Substitutions in a minibinder directed at GMP synthase subunit A

Target, GMP synthase subunit A from Thermoprotei: MAIIGVVNFGGQYNHLIKRRLEDMGFTARLINSIEPLNVITRELDCLIISGGSWNIPGDLPRLGNAPRYVLEFPGPVLGICLGHQLMAYEYGGVLTNNRPEFGGVRVTIDDEDTILRGVDKEFTAWESHNVSVEREPAGFTVLAHSGTVRVQAMANERIRRYGVQFHPEVKHTQFGDVILRNFAELCR

Starting minibinder, 64 residues: QMEFKSKEAKEFYKRFMKFLKKNSNSKEIKEIFDEMMELDEEGDLTDEQLEKFEKQFKKYLANR

Predicted starting complex, target first:
Amino acid sequence: MAIIGVVNFGGQYNHLIKRRLEDMGFTARLINSIEPLNVITRELDCLIISGGSWNIPGDLPRLGNAPRYVLEFPGPVLGICLGHQLMAYEYGGVLTNNRPEFGGVRVTIDDEDTILRGVDKEFTAWESHNVSVEREPAGFTVLAHSGTVRVQAMANERIRRYGVQFHPEVKHTQFGDVILRNFAELCR
Amino acid sequence: QMEFKSKEAKEFYKRFMKFLKKNSNSKEIKEIFDEMMELDEEGDLTDEQLEKFEKQFKKYLANR
Repeated sequence: MAIIGVVNFGGQYNHLIKRRLEDMGFTARLINSIEPLNVITRELDCLIISGGSWNIPGDLPRLGNAPRYVLEFPGPVLGICLGHQLMAYEYGGVLTNNRPEFGGVRVTIDDEDTILRGVDKEFTAWESHNVSVEREPAGFTVLAHSGTVRVQAMANERIRRYGVQFHPEVKHTQFGDVILRNFAELCR
Repeated sequence: QMEFKSKEAKEFYKRFMKFLKKNSNSKEIKEIFDEMMELDEEGDLTDEQLEKFEKQFKKYLANR
């Protein structure tokens, strides 16, 4: 039985992620980012790095061991919003803070890859961010864009790292359950 | 998309969203937005809940 860790930074969305995974029949646990990497590696099969109010890089000290989780956790990792930005930052991508999105935003899929399989070519996603990924890291493929943000989703399949700028866990994101299921199936 | 029962609630949300887009670097304003969405997950926001958020917003504006 696969166990999915949801790394919690005290944001409002963390419990929704766990709830959505459990509603789909997956086992999920909230994880404090101060947990040592070796403990989470032993106990968990996958990680989701959740959203939060922190800004990268200025608030990196607030994220505990999450940078290490993103780089070194051996299983699949999904970054959502803040987690997406952290993943891009740690792998050498470029962040910007001049393309904010709040509320429903139209997203267009460029490459379905694993996590966007079964999602319509265009869909509405719920956004709540000031920071976005300006340039994806080397080895990552851009999966989706909006009119404002080119990197709405990204993936590196060789190392099983996935990121989305929008919130698949909220009811206002079309196909959010499909996206979360696609990731969670990798954990089996 | 959020739904509102009253014109007053809809007007507040529109005003709040306009301010948020112009002040996107404000952690406090972003947190109010995220809290509204979290409560909306349980059902449409009530007039009482929106009045609480409007008070929070007014307090922020008075203190900035």

The target site combined helical residues (Y13, L16, R19, R20), the strand residue W126, and loops bearing Q12, S53, W54, F102, S128, N130 and V170 to H172. The binder lay across it mainly through helix 2, with helix 1 beside target F102. All structures and outcomes were computed, and none was confirmed by experiment. Each design was made from, and compared with, the best sequence up to that point, termed the parent sequence. Residues belong to the binder unless assigned to the target.

Design 1. E41L replaced a helix 2 glutamate that rested against target L16, V170 and K171, formed a salt bridge with target R20, and hydrogen-bonded to the backbone of target K171. So edited, the binder was predicted to bind much less strongly. No reliable bound arrangement emerged. Leucine can make neither polar interaction, which probably accounted for the loss.

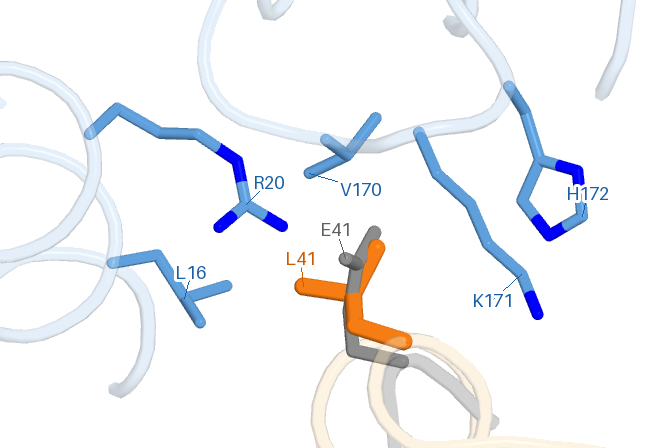
E41L beside target L16, R20, V170 and K171, with the old side chain in gray, the new one in orange and target residues in blue. These views use one predicted model apiece and draw its polar contacts as dashes; the text counts only contacts that most of the models share.

Design 2. M37L altered a helix 2 methionine lying against target Y13, W126 and V170. With this substitution made, the parent sequence was predicted to be by far the better binder. The variant could not be placed with confidence. Since leucine is also hydrophobic, the difficulty may have been the fit of its forked end between the target's aromatic rings.

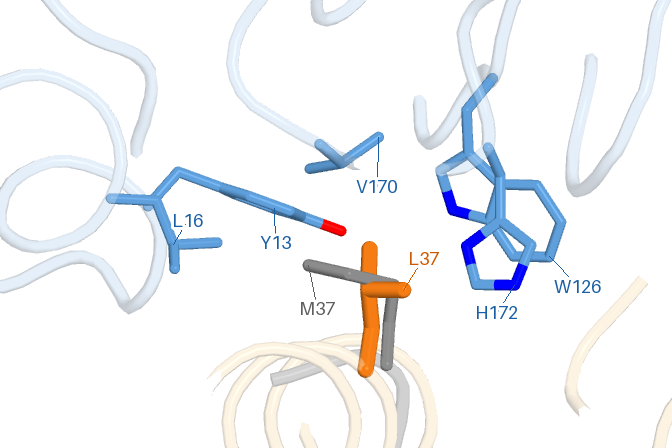
M37L with target Y13, W126 and V170.

Design 3. D34K/E35V changed adjacent helix 2 residues: D34 contacted target Y13 and hydrogen-bonded to target Y13 and S128, whereas E35 only grazed target Q12. Introduced together, they gave a lower predicted affinity. The binding geometry was uncertain. Lysine cannot accept hydrogen bonds from hydroxyl groups as aspartate does, a plausible cause, although the two substitutions were not separated.

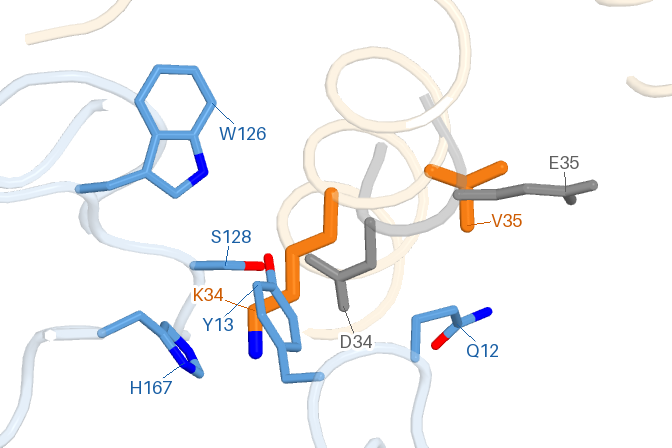
D34K/E35V, with the variant laid onto the earlier pose, near target Q12, Y13 and S128.

Design 4. E41R reversed the charge of the glutamate that paired with target R20 and bonded to the backbone of target K171. It appeared highly detrimental to modelled binding. No dependable complex was obtained. An arginine here would probably repel target R20, and it offers no acceptor for a backbone amide.

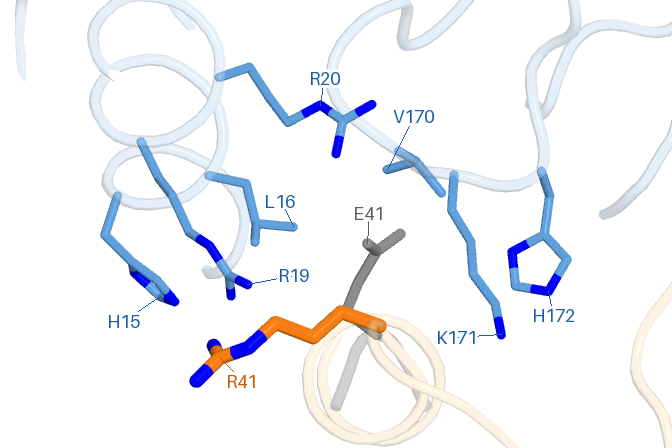
E41R among target L16, R19, R20 and K171.

Design 5. L20M exchanged a helix 1 leucine that leaned on target F102. The edited binder was expected to bind less strongly. M20 still met target F102, so the contacts did not explain the decline; the more flexible methionine may simply have been costlier to hold against the ring.

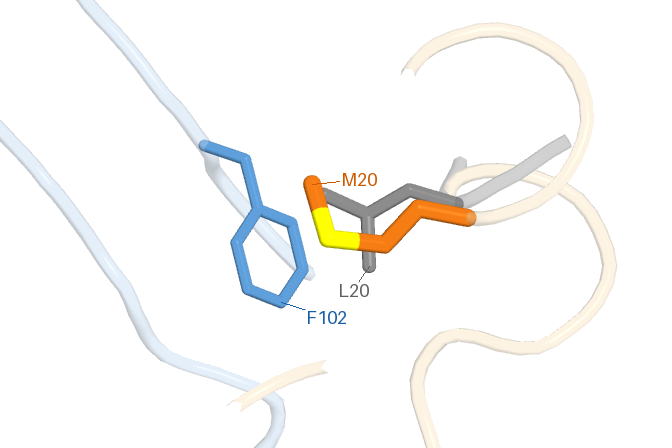
L20M next to target F102.

Design 6. E38S shortened a helix 2 residue that lay against target Q12. Once it was made, the parent sequence was roughly matched as a predicted binder. S38 hydrogen-bonded to the backbone of target Q12, while M37 lost contact with target V170. The gain and loss may have offset one another.

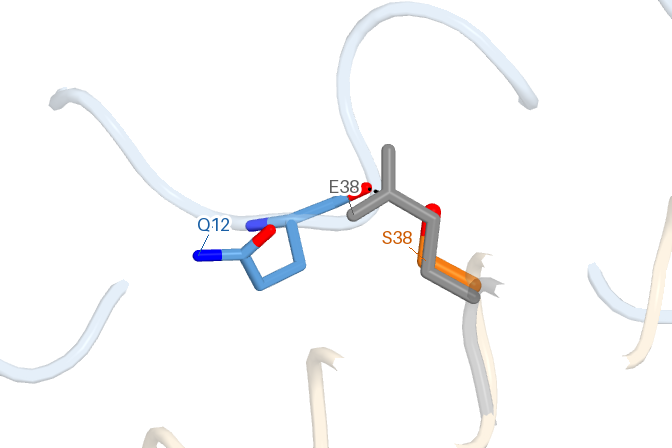
E38S next to target Q12.

Design 7. N25R/E41M replaced a loop asparagine hydrogen-bonded to target N130, together with the glutamate paired with target R20. In the binder, the pair gave a compromised computed affinity. R25 bonded instead to the backbone of target N97, and M41 lay against target L16, V170, K171 and H172 without the glutamate's polar bonds. D44 gained a salt bridge to target K171, but M2, S24 and E31 lost interactions with target W126, P100 and S53, respectively. Removal of the carboxylate at position 41 probably contributed, though its share was not isolated.

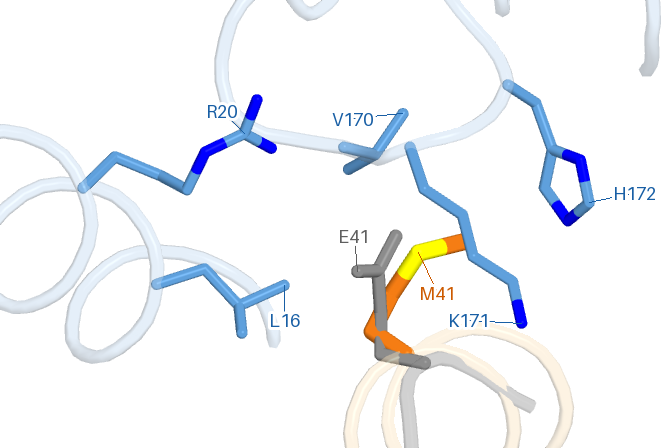
E41M with target L16, R20, V170, K171 and H172.

Design 8. S24A removed the hydroxyl of a loop serine that touched target P100, F102 and N130 and hydrogen-bonded to the last. It appeared largely inconsequential for predicted binding. A24 kept the same neighbours without the bond, suggesting that the hydroxyl had added little.

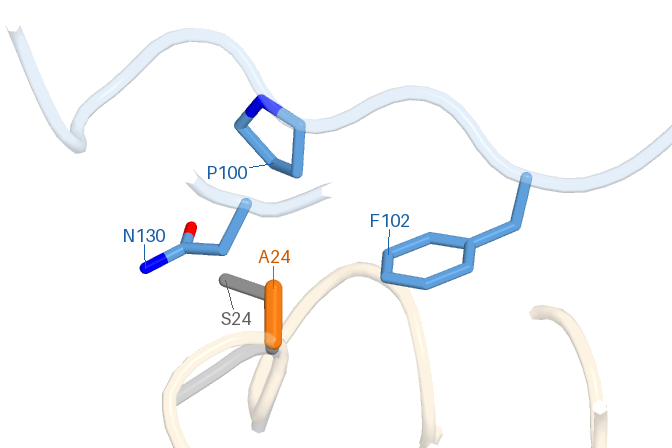
S24A with target P100, F102 and N130.

Design 9. E42Q neutralized a helix 2 glutamate that formed a salt bridge with target R19. With this change, the binder was predicted to bind about as strongly. Q42 only brushed target H15, and the backbone hydrogen bond between Q1 and target H172 disappeared. The ion pair was apparently dispensable, as is common where water competes for charged groups.

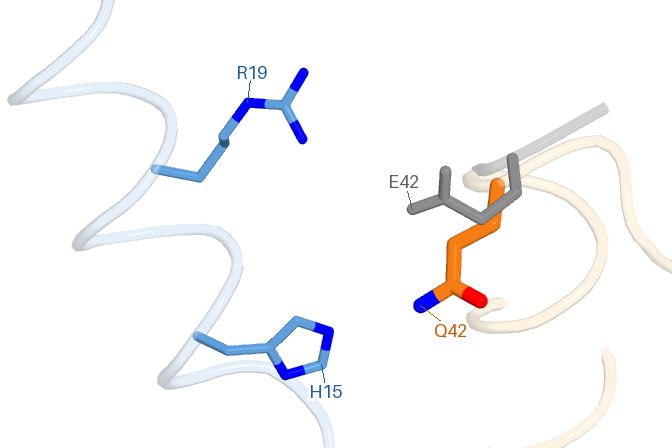
E42Q near target H15 and R19.

Design 10. E35K reversed the charge of a helix 2 residue in marginal contact with target Q12. When it was applied, the parent sequence was outperformed in predicted binding, and E35K was carried forward. K35 likewise scarcely reached target Q12, so direct contacts offered no explanation. A more favorable charge balance along this acidic stretch of the helix was one possibility.

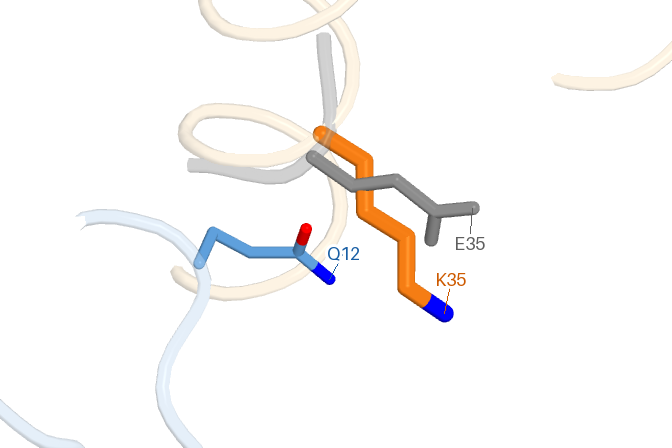
E35K near target Q12.

Design 11. E41A, made in the E35K background, truncated the glutamate that engaged target L16, R20, V170 and K171. Its introduction gave a severely reduced predicted affinity. A41 made only glancing contact with target L16 and K171, and E42 settled against target L16. A methyl group presumably supplied neither the reach nor the polar bonds of glutamate.

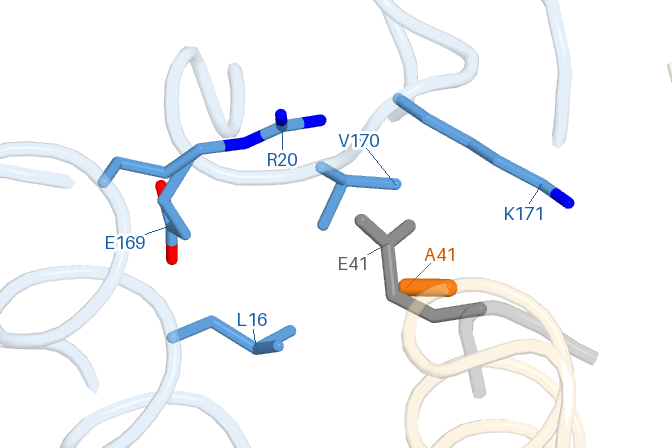
E41A with target L16, R20, V170 and K171.

Design 12. M37T/E38M changed the methionine against target Y13, W126 and V170, and the glutamate that touched target Q12 and, in this parent sequence, hydrogen-bonded to target H15. The pair appeared beneficial to modelled binding, and both were retained alongside E35K. T37 kept the methionine's partners and added a hydrogen bond to target W126, while M38 spread over target Q12, Y13 and L16. Threonine offers a hydroxyl that the leucine of design 2 lacked, and M38 may have improved hydrophobic coverage, but neither could be credited alone.

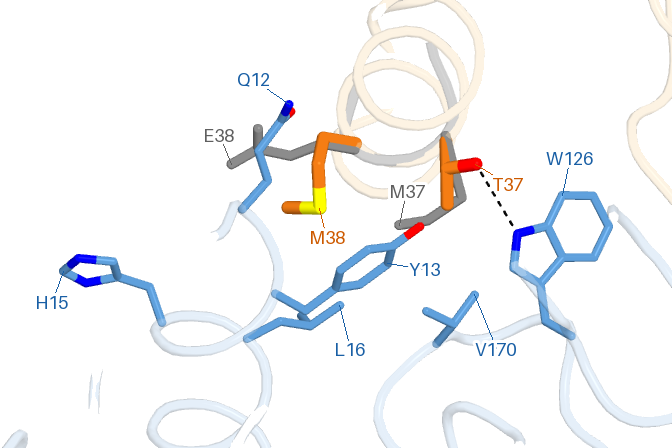
M37T/E38M with target Q12, Y13, L16, W126 and V170.

Design 13. E41L was made in the updated parent sequence, where E41 still bonded to target R20 and the backbone of target K171. Thus modified, the binder was expected to bind far less strongly. L41 lay against target V170, K171 and H172, and D34 gained contact with target Q12. However, T37 lost its hydrogen bond to target W126 and its contact with target V170, and D40 lost its backbone hydrogen bond with target K171. The glutamate may therefore have helped to seat its neighbours as well.

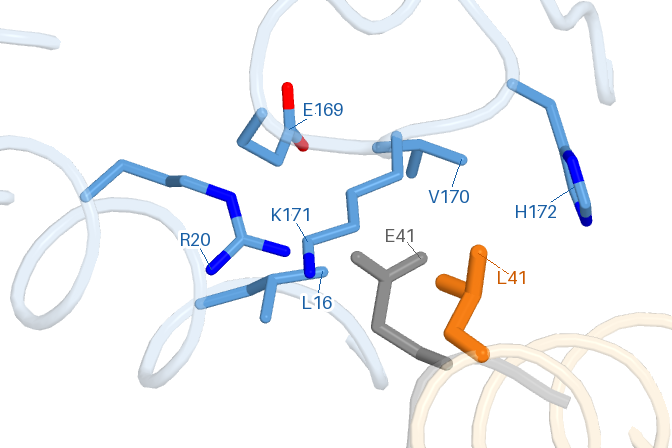
E41L among target L16, R20, V170, K171 and H172.

Design 14. M17Q put a polar amide in place of a helix 1 methionine resting on target F102. With it in place, the parent sequence was surpassed as a predicted binder, and M17Q was carried forward. Q17 had no persistent target contact. S26 gained packing and a backbone hydrogen bond with target N130, and K27 gained contact with target W54, while M2, L20 and S24 parted from target W126, F102 and P100, respectively. The benefit was probably indirect, with release of helix 1 letting the start of helix 2 sit closer.

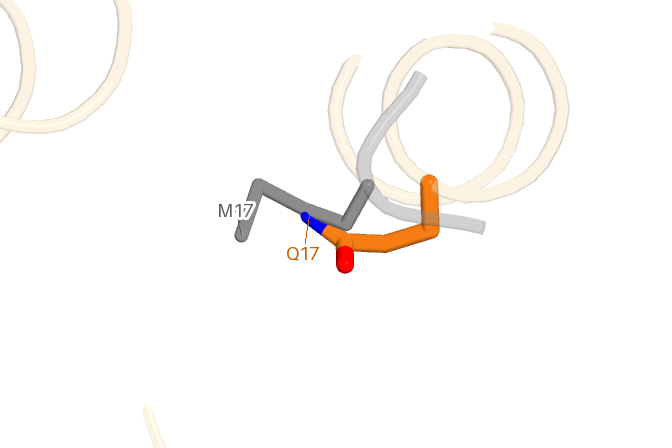
M17Q, with the old binder laid onto the new pose and no target residue near enough to be drawn.

Design 15. E54I replaced a helix 3 glutamate that lay against target W126. Placed in the binder, it gave a greatly diminished computed affinity. I54 made no lasting target contact. M2, L20 and S24 regained the contacts shed in design 14, while S26 left target N130 and K30 left target S53. The shorter, branched isoleucine may have been unable to support the arrangement that accompanied M17Q.

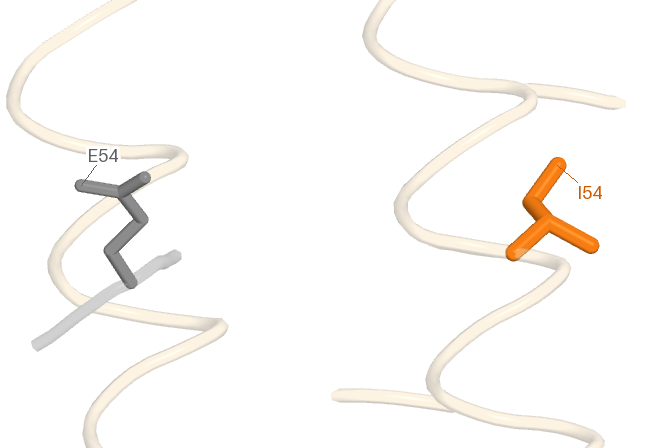
E54I, with the old binder superposed on the new pose and no target residue within drawing range.

Design 16. K27Q/F33N altered two helix 2 residues: K27 lay along target S53 and W54, and F33 sat among target F102, G103, W126 and S128. The combination appeared strongly detrimental to predicted binding. No trustworthy placement was found. A small polar asparagine would be unlikely to fill the space left by the phenyl ring, although K27Q may also have contributed.

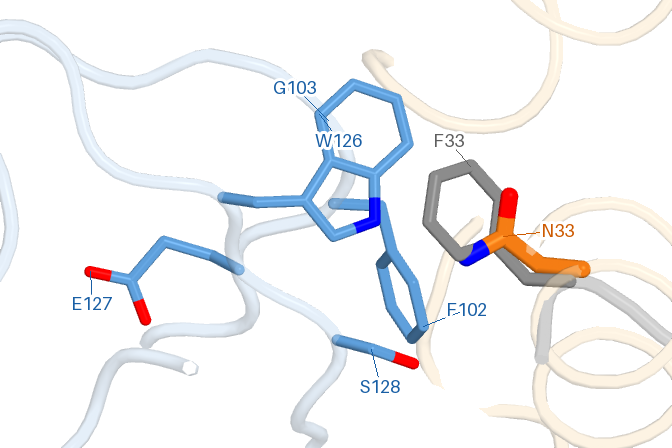
F33N with target F102, G103, W126 and S128.

Design 17. K30E reversed the charge of a helix 2 lysine that touched target S53 and hydrogen-bonded to both the backbone and side chain of target S128. After this substitution, the binder was predicted to bind much more weakly. It shifted on the target, with E30 lying against target F102 and hydrogen-bonding to target N130. M2 gained contact with target W126, and Q17 and L20 with target F102, while S26 lost target N130 and K27 lost target S53. Glutamate cannot donate a hydrogen bond to a backbone carbonyl, which may have prompted the shift.

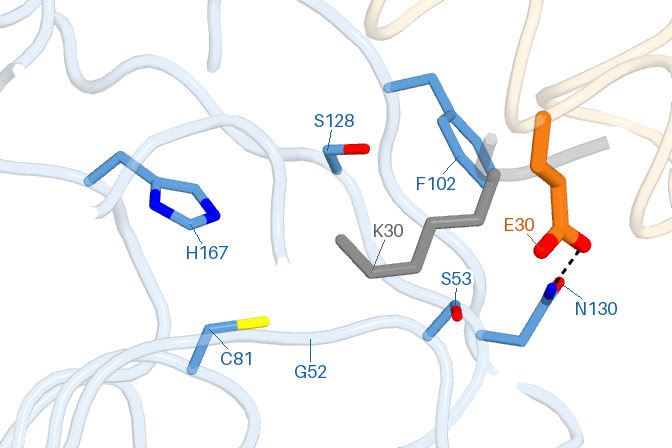
K30E with target S53, F102, S128 and N130.

The best sequence overall was that of design 14, M17Q/E35K/M37T/E38M: QMEFKSKEAKEFYKRFQKFLKKNSNSKEIKEIFDKMTMLDEEGDLTDEQLEKFEKQFKKYLANR

It was predicted to bind far better than the starting minibinder, and its interface was modelled with confidence.

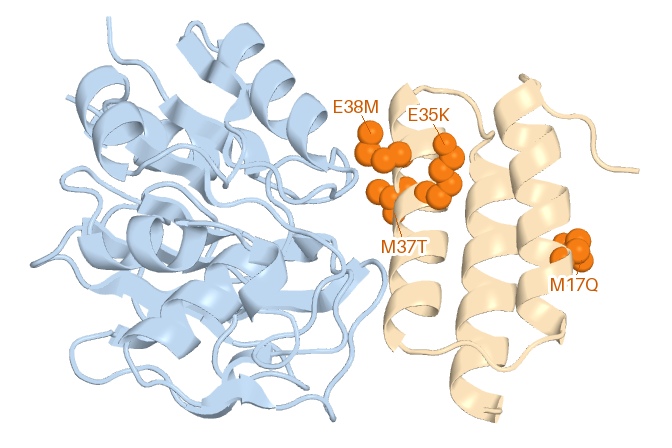
The final complex, with the target in pale blue, the binder in pale orange, and side chains that differ from the start as orange spheres.

The predictions favored an interface carried by helix 2. The clearest preference was for glutamate at position 41, reaching target R20 and the backbone of target K171; leucine, alanine and arginine were all heavily penalized. Lysine was preferred to glutamate both at position 30, where it bonded to target S128, and at position 35, beside target Q12. Threonine 37 and methionine 38 were favored as a pair over target Y13, L16, W126 and V170, whereas leucine at 37 fared poorly. An aromatic F33 between target F102 and W126, and a hydrogen-bond-accepting D34 at target Y13 and S128, also seemed worth keeping, although each was changed only alongside another residue.

Outside helix 2, the predictions favored glutamine over methionine at position 17, leucine over methionine at position 20 in the starting background, and glutamate over isoleucine at position 54 beside target W126. F57 and L61 covered target F102 in the final model but were never varied, and positions 24 and 42 tolerated conservative changes. The changes most consistently disfavored were those that gave up the charged, hydrogen-bonding side chains at positions 30, 34 and 41.